Side-chain changes in an antibody Fv designed against a VapC toxin

The target was a bacterial VapC family toxin from a type II toxin-antitoxin system. The site addressed by the antibody Fv brought together helix ends, a short strand and loops, offering small hydrophobic patches alongside exposed backbone. Every structure and binding effect described here was computed, and none was measured.

Target sequence: MILTPDASVLLKWILPGDDEQDTDAALALRDEAVAGILDLVVPQLWIYEVGNTLARRFPDDAEALLASLADFGLAEARLDSNWRRRAVSLSVTYEVAFYDAAYHAVALGLGGVFVTADERYVRRASRAGSISSLRLWRTR

Starting Fv: VH: QVQLVQSGAEVKKPGASVKVSCKAFGYTFTSYYIHWVRQAPGQGLEWVGWIYPKKGNTRYAQKFQGRVTMTRDTSISTAYMELSRLRSDDTAVYYCARSPPTVARRYLDYWGQGTMVTVSS VL: DIQMTQSPSSVSASVGDRVTIACQASQSIFNLLNWYQQRPGKAPQLLIYKVSRLQSGVPSRFSGSGSGTDFTLTINSLQPEDFATYYCQQSMYGTATFGGGTKLEIK

This is the structural model for those sequences.
């Protein structure tokens, strides 16, 4: 099964979290990927989004934290014209931020599932398919 | 400093089983995958499967499903591969190799010396 | 299972030459493609991981490129120690499938 976790999920692998359920779900997803049960694919821009968040919120540790995620070795999808068309369509149709739709577009193109902790995105774009909230993906 | 040391050569008859060992040195054994890769004489590399020693879970290439069993003993930092119902076309050098515990974890950074398994009647 | 196809199966070259070796996957493996060198009678050694990242101790004359299904290993200015067999290997989909190998022989 191919999953596309976004920055909200990836950051929970390396940062202390306030939401124990979401943190537990993110770590379970990581563990299944390490075990070879899941295949993770993200858009190439993932590192810029994660890097921006780390640099702004954790300036003293940002380099080391970013290195640990980069060393995780996530597969990266090429951002071609089909991805671009899907990402724009998602963003315009469901009125969601383009950088979030970028991940969803990867999952759609691969027949996988976009996994996010952003419940607002899930509510707005669930009709497009290929999406699950982080806390609910394990029950499917 | 990282080293994988394998058991010695084996000669087997068709229908028998063989168990090859791979002892790890110089790193935390439970934190890295152990892969098994074989190479028949004059042929290319063929991936057999992996074991994750921390959890003991495994994945096998479809060709070997049902004939291969991979195990480990974490107390002695040793991985094992057992291949059953041997045929002459199982004659090969069997390598163990490790990979990092990442999602791209199947790049094999350190290799054992290989164990020749000969199957002949 | 993913099929990995290497070409050519062998190539003859001289010291100082530039050689390219191609690898194709039967479906996208994204950027999860690795390269190995195997000298006769020796275990394989990792050269490159994730397409283009050199393993520690690997000379800079080795390089890799590609993405998706098409990948290339390039060796600039061949040295005598580079005459060996080269394998590509995918590390997507929970498996580690190898290509058929390319034997690099001295001309």

Residues are numbered sequentially along each chain, without an antibody numbering scheme. In the starting model, heavy-chain Y33 and Y52 rested against target V34, while heavy-chain T102, V103 and A104 of CDR-H3 lay around target F72 and G73. Light-chain F30, N31 and L32 of CDR-L1 covered the target loop from A75 to A77, and light-chain M92 and Y93 met target D39. Each candidate was made from, and compared with, the best design so far, called the incumbent.

The first candidate carried light-chain N31->K, and the prediction was that, should it be adopted, the target would be held far more weakly. The asparagine had formed a hydrogen bond to the backbone of target E76, whereas the lysine variant could not be placed reliably on the target. A short, neutral amide probably suited that backbone better than a long, charged side chain.

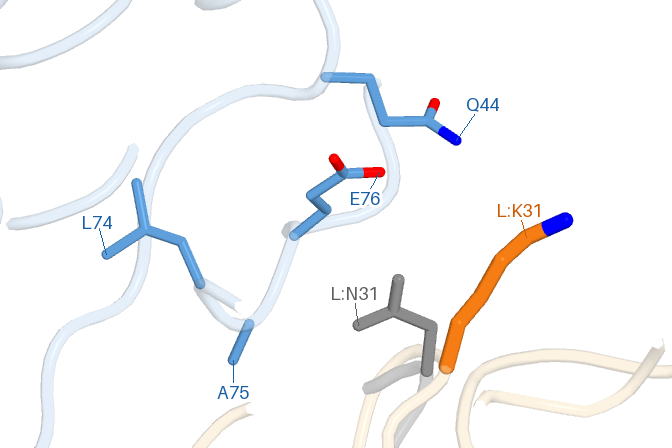
Light-chain N31->K is laid onto the earlier pose near target L74, A75 and E76, with the old side chain in gray, the new one in orange and target residues in blue. These views use one predicted model apiece and draw its polar contacts as dashes; the text follows the consensus of the predictions, so the two can differ.

With light-chain R53->S installed, the Fv was predicted to be a superior binder. Neither the arginine nor the serine at this CDR-L2 position kept up any contact with the target, so the contacts did not explain the gain. The candidate became the incumbent.

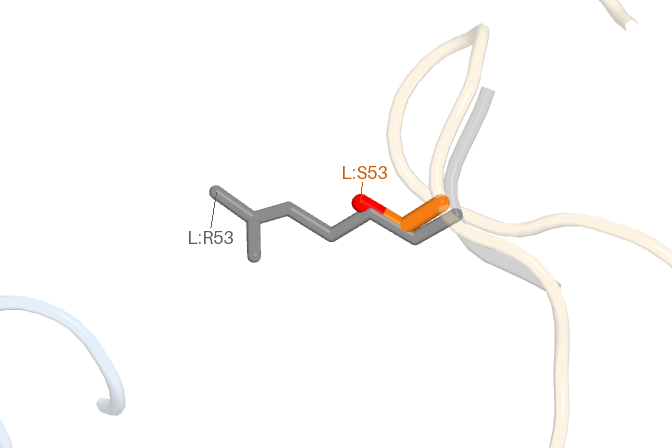
Light-chain R53->S is shown with no target residue close enough to draw.

In simulations of the complex, the heavy-chain V103->S variant was predicted to bind less favorably than the incumbent. The valine had nestled against target A33, V34 and F72 and made a backbone-to-backbone hydrogen bond with F72. Serine maintained none of these interactions, suggesting that a hydrophobic side chain helped seat this part of CDR-H3. Valine was kept.

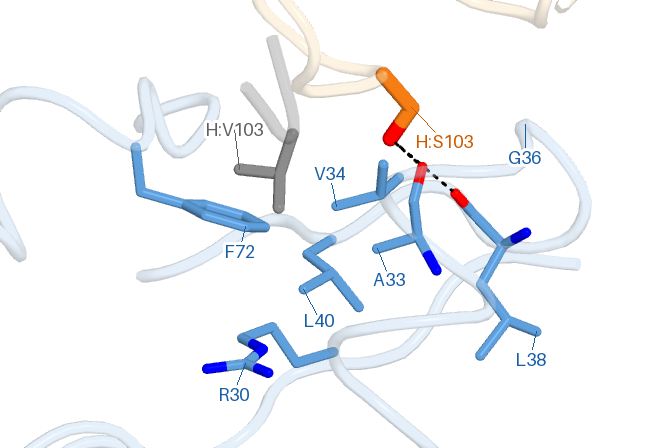
Heavy-chain V103->S is shown among target A33, V34, L40 and F72.

For the light-chain F30->W variant, predicted affinity fell sharply relative to the incumbent. The phenylalanine ring had lain on a patch formed by target V41, A75, E76, A77 and L110. Tryptophan left the Fv without a dependable binding arrangement, perhaps because its fused rings were too large for the space, and the change was dropped.

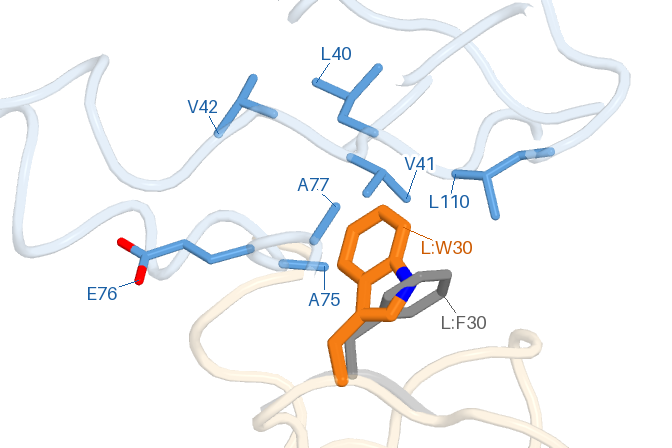
Light-chain F30->W is laid onto the earlier pose beside target V41, A75, E76, A77 and L110.

Carrying light-chain N31->L, the Fv was expected to bind much worse than the incumbent. The asparagine had both touched target E76 and hydrogen-bonded to its backbone; with leucine, the position of the Fv became uncertain. Leucine is similar in size but has no polar side-chain atoms, which pointed to a need for the amide. Asparagine stayed.

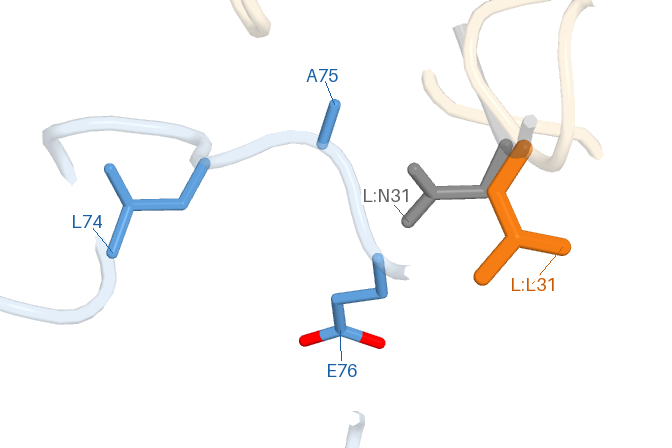
Light-chain N31->L is laid onto the earlier pose beside target L74, A75 and E76.

Should heavy-chain T102->G be adopted, the target was predicted to be held more weakly. Threonine had leaned on target F72, which glycine only grazed. Heavy-chain A104 gained a backbone hydrogen bond with target G73, but this apparently did not offset the lost packing or the added flexibility of glycine. The incumbent stood.

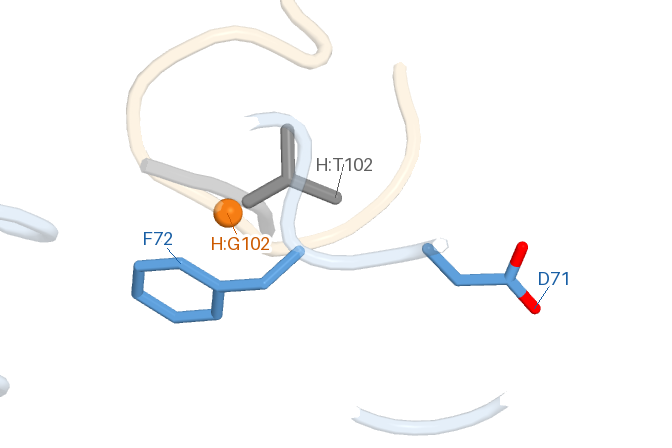
Heavy-chain T102->G is shown next to target D71 and F72.

With light-chain F30->I installed, the Fv was modelled as a markedly inferior binder. The ring's contacts with target V41, L110 and the A75 to A77 loop gave way to a complex of uncertain geometry. Hydrophobicity alone seemed insufficient, since branched isoleucine lacks the flat face of an aromatic ring. The candidate was set aside.

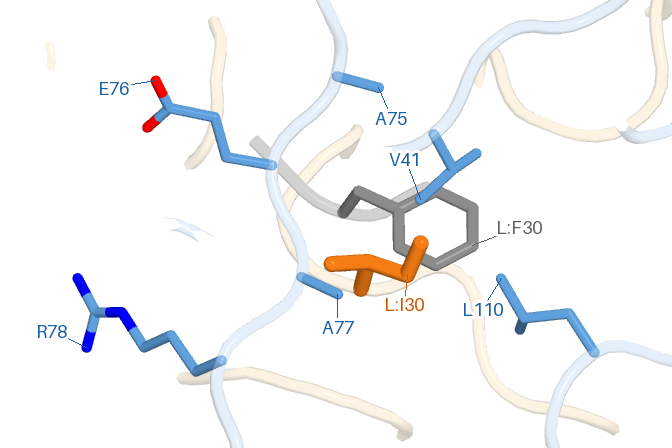
Light-chain F30->I is shown with target V41, A75, E76, A77, R78 and L110.

In simulations, the light-chain F30->E variant was predicted to bind far less favorably than the incumbent. No trustworthy placement emerged for it. Glutamate would have put a negative charge on the largely nonpolar patch that phenylalanine had covered, close to the acidic target E76, which was a plausible reason for the loss. Phenylalanine was retained.

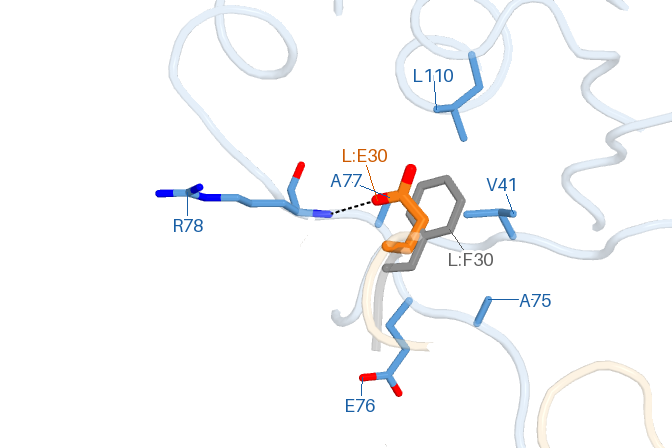
Light-chain F30->E is shown with target V41, A75, E76, A77, R78 and L110.

For the heavy-chain R106->K variant, computed affinity roughly matched that of the incumbent. This CDR-H3 arginine had only brushed target A33, and lysine made no lasting contact. Exchanging one long, positive side chain for another appeared to matter little in this design, and the incumbent kept its arginine.

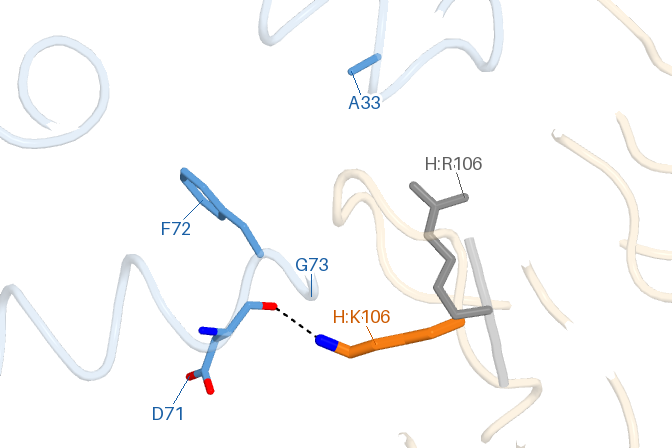
Heavy-chain R106->K is shown near target A33, D71, F72 and G73.

Carrying heavy-chain T102->Y, the Fv was predicted to bind worse than the incumbent. Threonine had sat against target F72, but the tyrosine variant settled into no clear arrangement. Taken with the glycine result, this suggested room for a compact side chain but not a bulky ring. Threonine remained.

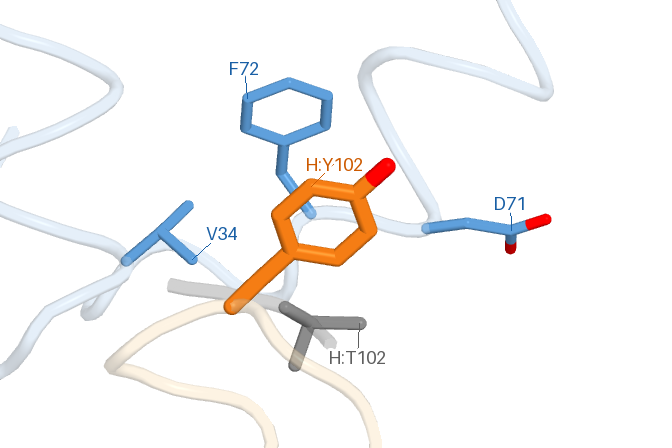
Heavy-chain T102->Y is shown near target V34, D71 and F72.

Should heavy-chain R105->N be adopted, the target was expected to be held far more tightly. The arginine had made no persistent contact, whereas the asparagine formed a backbone-to-backbone hydrogen bond with target G73. Elsewhere, heavy-chain V103 reached target W13, heavy-chain R106 hydrogen-bonded to the backbone of target A33, and light-chain K50 did the same with target L74. Because the asparagine's own bond came from its backbone, the smaller, neutral side chain probably acted indirectly, letting CDR-H3 settle against the target. This candidate became the incumbent.

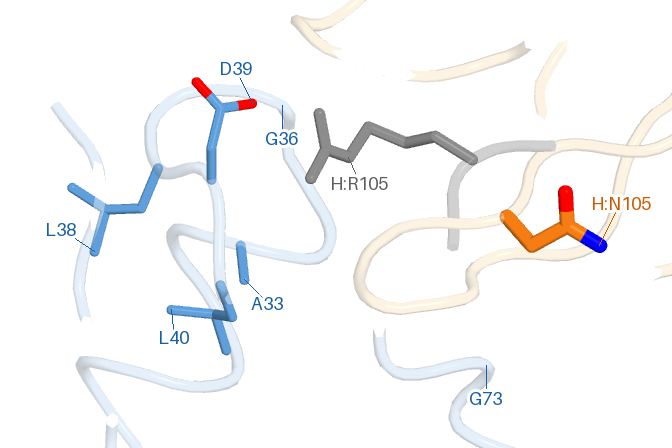
Heavy-chain R105->N is shown with target A33, D39, L40 and G73.

With heavy-chain N105->Y installed, the Fv was predicted to be a greatly inferior binder. Tyrosine kept the backbone bond with target G73 and also pressed against that residue, and heavy-chain A104 gained its own backbone bond there. Light-chain K50, however, lost its contact with target G73 and its bond to target L74. The ring may have crowded the region, although the contacts did not fully explain so large a decline. Asparagine was kept.

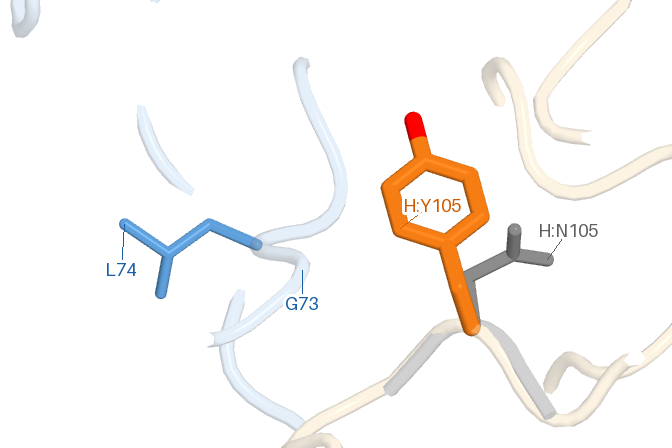
Heavy-chain N105->Y is shown beside target G73 and L74.

In simulations of the complex, the light-chain L32->V variant was predicted to bind more favorably than the incumbent. Both side chains rested on target A75, and with valine present light-chain M92 reached that alanine too. Heavy-chain Y33 lost a hydrogen bond to the backbone of target G36, and light-chain K50 lost its contacts with target G73 and L74. The shorter side chain may have allowed a closer fit around target A75 that outweighed these losses. The candidate took over as the incumbent.

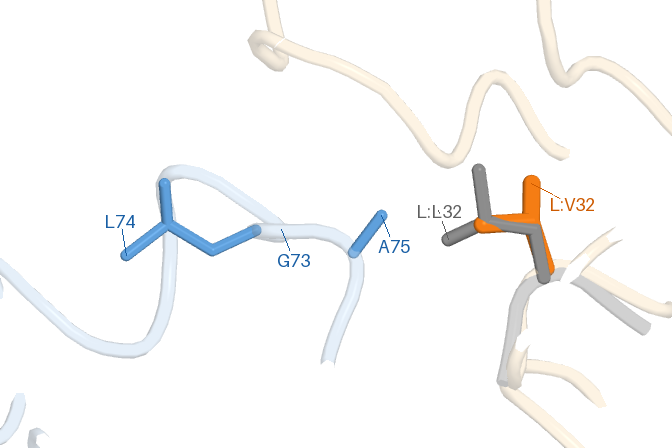
Light-chain L32->V is shown beside target G73, L74 and A75.

For the light-chain Y93->V variant, predicted affinity dropped steeply relative to the incumbent. Valine preserved the hydrogen bond from this CDR-L3 backbone to target D39 and added packing against it. Heavy-chain Y33 regained its bond to target G36, and heavy-chain Y52 met target A35. These gains did not explain the outcome; the tyrosine may have supported the shape of its own loop. It was retained.

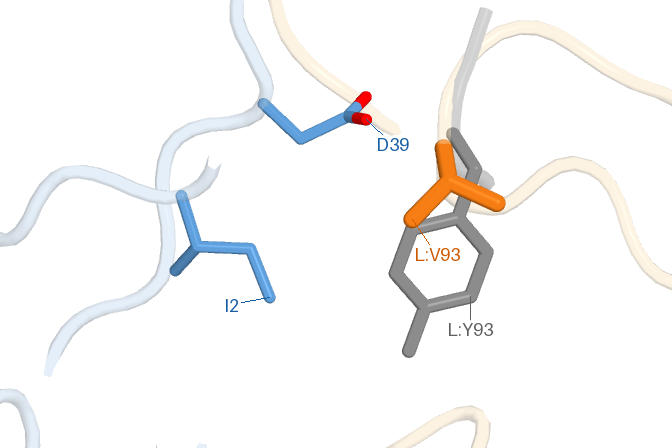
Light-chain Y93->V is shown with target I2 and D39.

Carrying light-chain F30->Y, the Fv was expected to bind much like the incumbent. Tyrosine covered the same target residues as phenylalanine, namely V41, A75, E76, A77 and L110, and light-chain N31 gained a hydrogen bond to target E76. The patch seemed to accept a single aromatic ring with or without a hydroxyl. With no clear advantage, the change was not carried forward.

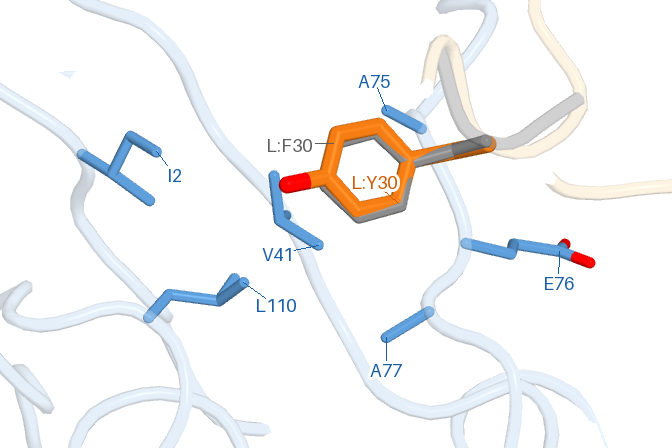
Light-chain F30->Y is shown with target I2, V41, A75, E76, A77 and L110.

Should light-chain F30->S be adopted, the models predicted, the target would be held far more weakly. Serine touched target E76 and hydrogen-bonded to its backbone but left the rest of the patch uncovered. Light-chain N31 lost its bond to that backbone, light-chain M92 came away from target D39, and heavy-chain T102 from target F72. Heavy-chain Y33 and Y52 gained contact with target A35, and the former bonded to target G36, as though the Fv had shifted without its ring. The incumbent was unchanged.

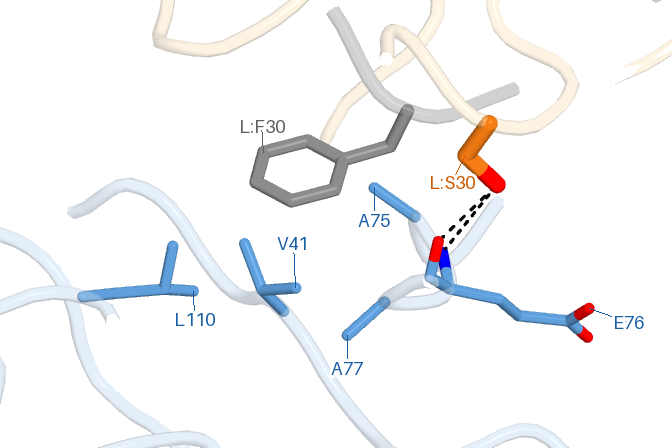
Light-chain F30->S is shown with target V41, A75, E76, A77 and L110.

With light-chain N31->V installed, the Fv was computed to be a much poorer binder. Valine scarcely reached target E76 and could not replace the asparagine's hydrogen bond, while light-chain F30 slipped off target A75. A new salt bridge from light-chain K50 to target E76 did not compensate. As with lysine and leucine, the missing amide was the likely cause, and the change was discarded.

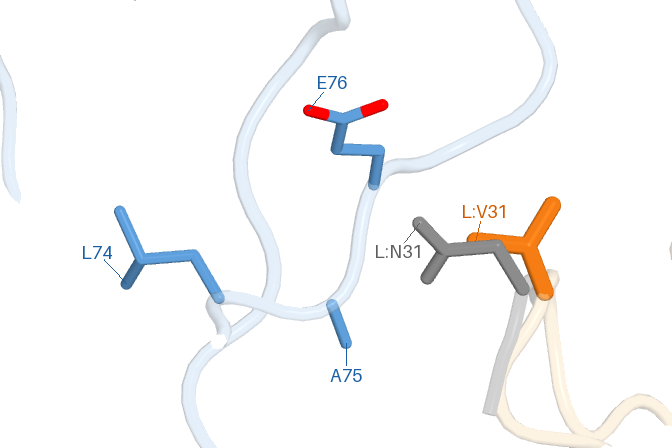
Light-chain N31->V is shown beside target L74, A75 and E76.

The best design overall combined light-chain R53->S, heavy-chain R105->N and light-chain L32->V. It was predicted to bind far better than the starting Fv, and its interface was modelled with confidence.

Final Fv: VH: QVQLVQSGAEVKKPGASVKVSCKAFGYTFTSYYIHWVRQAPGQGLEWVGWIYPKKGNTRYAQKFQGRVTMTRDTSISTAYMELSRLRSDDTAVYYCARSPPTVANRYLDYWGQGTMVTVSS VL: DIQMTQSPSSVSASVGDRVTIACQASQSIFNVLNWYQQRPGKAPQLLIYKVSSLQSGVPSRFSGSGSGTDFTLTINSLQPEDFATYYCQQSMYGTATFGGGTKLEIK

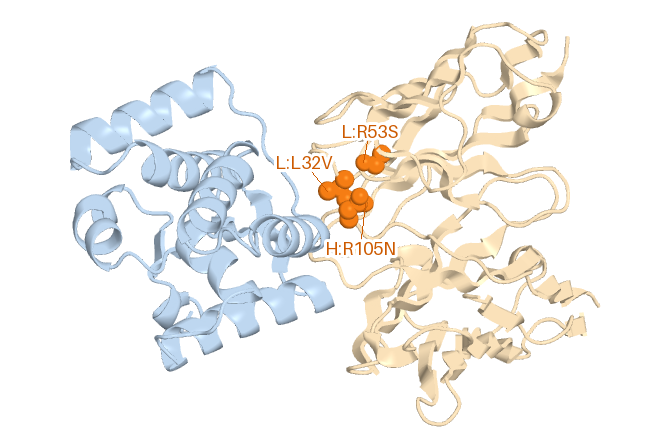
The whole final complex is shown with the target in pale blue, the Fv in pale orange and the side chains that differ from the start as orange spheres.

On the light chain, the predictions favored a single aromatic ring at position 30, either phenylalanine or tyrosine, over target V41, L110 and the A75 to A77 loop. Larger, aliphatic, acidic and small polar replacements all fared badly. They also favored asparagine at light-chain 31 to bond with the backbone of target E76, and valine over leucine at light-chain 32 against target A75. Light-chain Y93 was preferred to valine and light-chain S53 to arginine, for reasons the contacts did not reveal.

On the heavy chain, the predictions favored a CDR-H3 fitted closely around target F72 and G73, with compact threonine at 102, hydrophobic valine at 103 and small, neutral asparagine at 105. The residues to avoid in that loop were glycine or tyrosine at 102, serine at 103, and arginine or tyrosine at 105. Heavy-chain Y33, W50, Y52, N57 and R59 lined target V34 to G36 in the final model, although their side chains were never varied. Overall, the modelled target favored closely sized hydrophobic side chains combined with hydrogen bonds to its exposed backbone, and extra contacts alone did not ensure better predicted binding.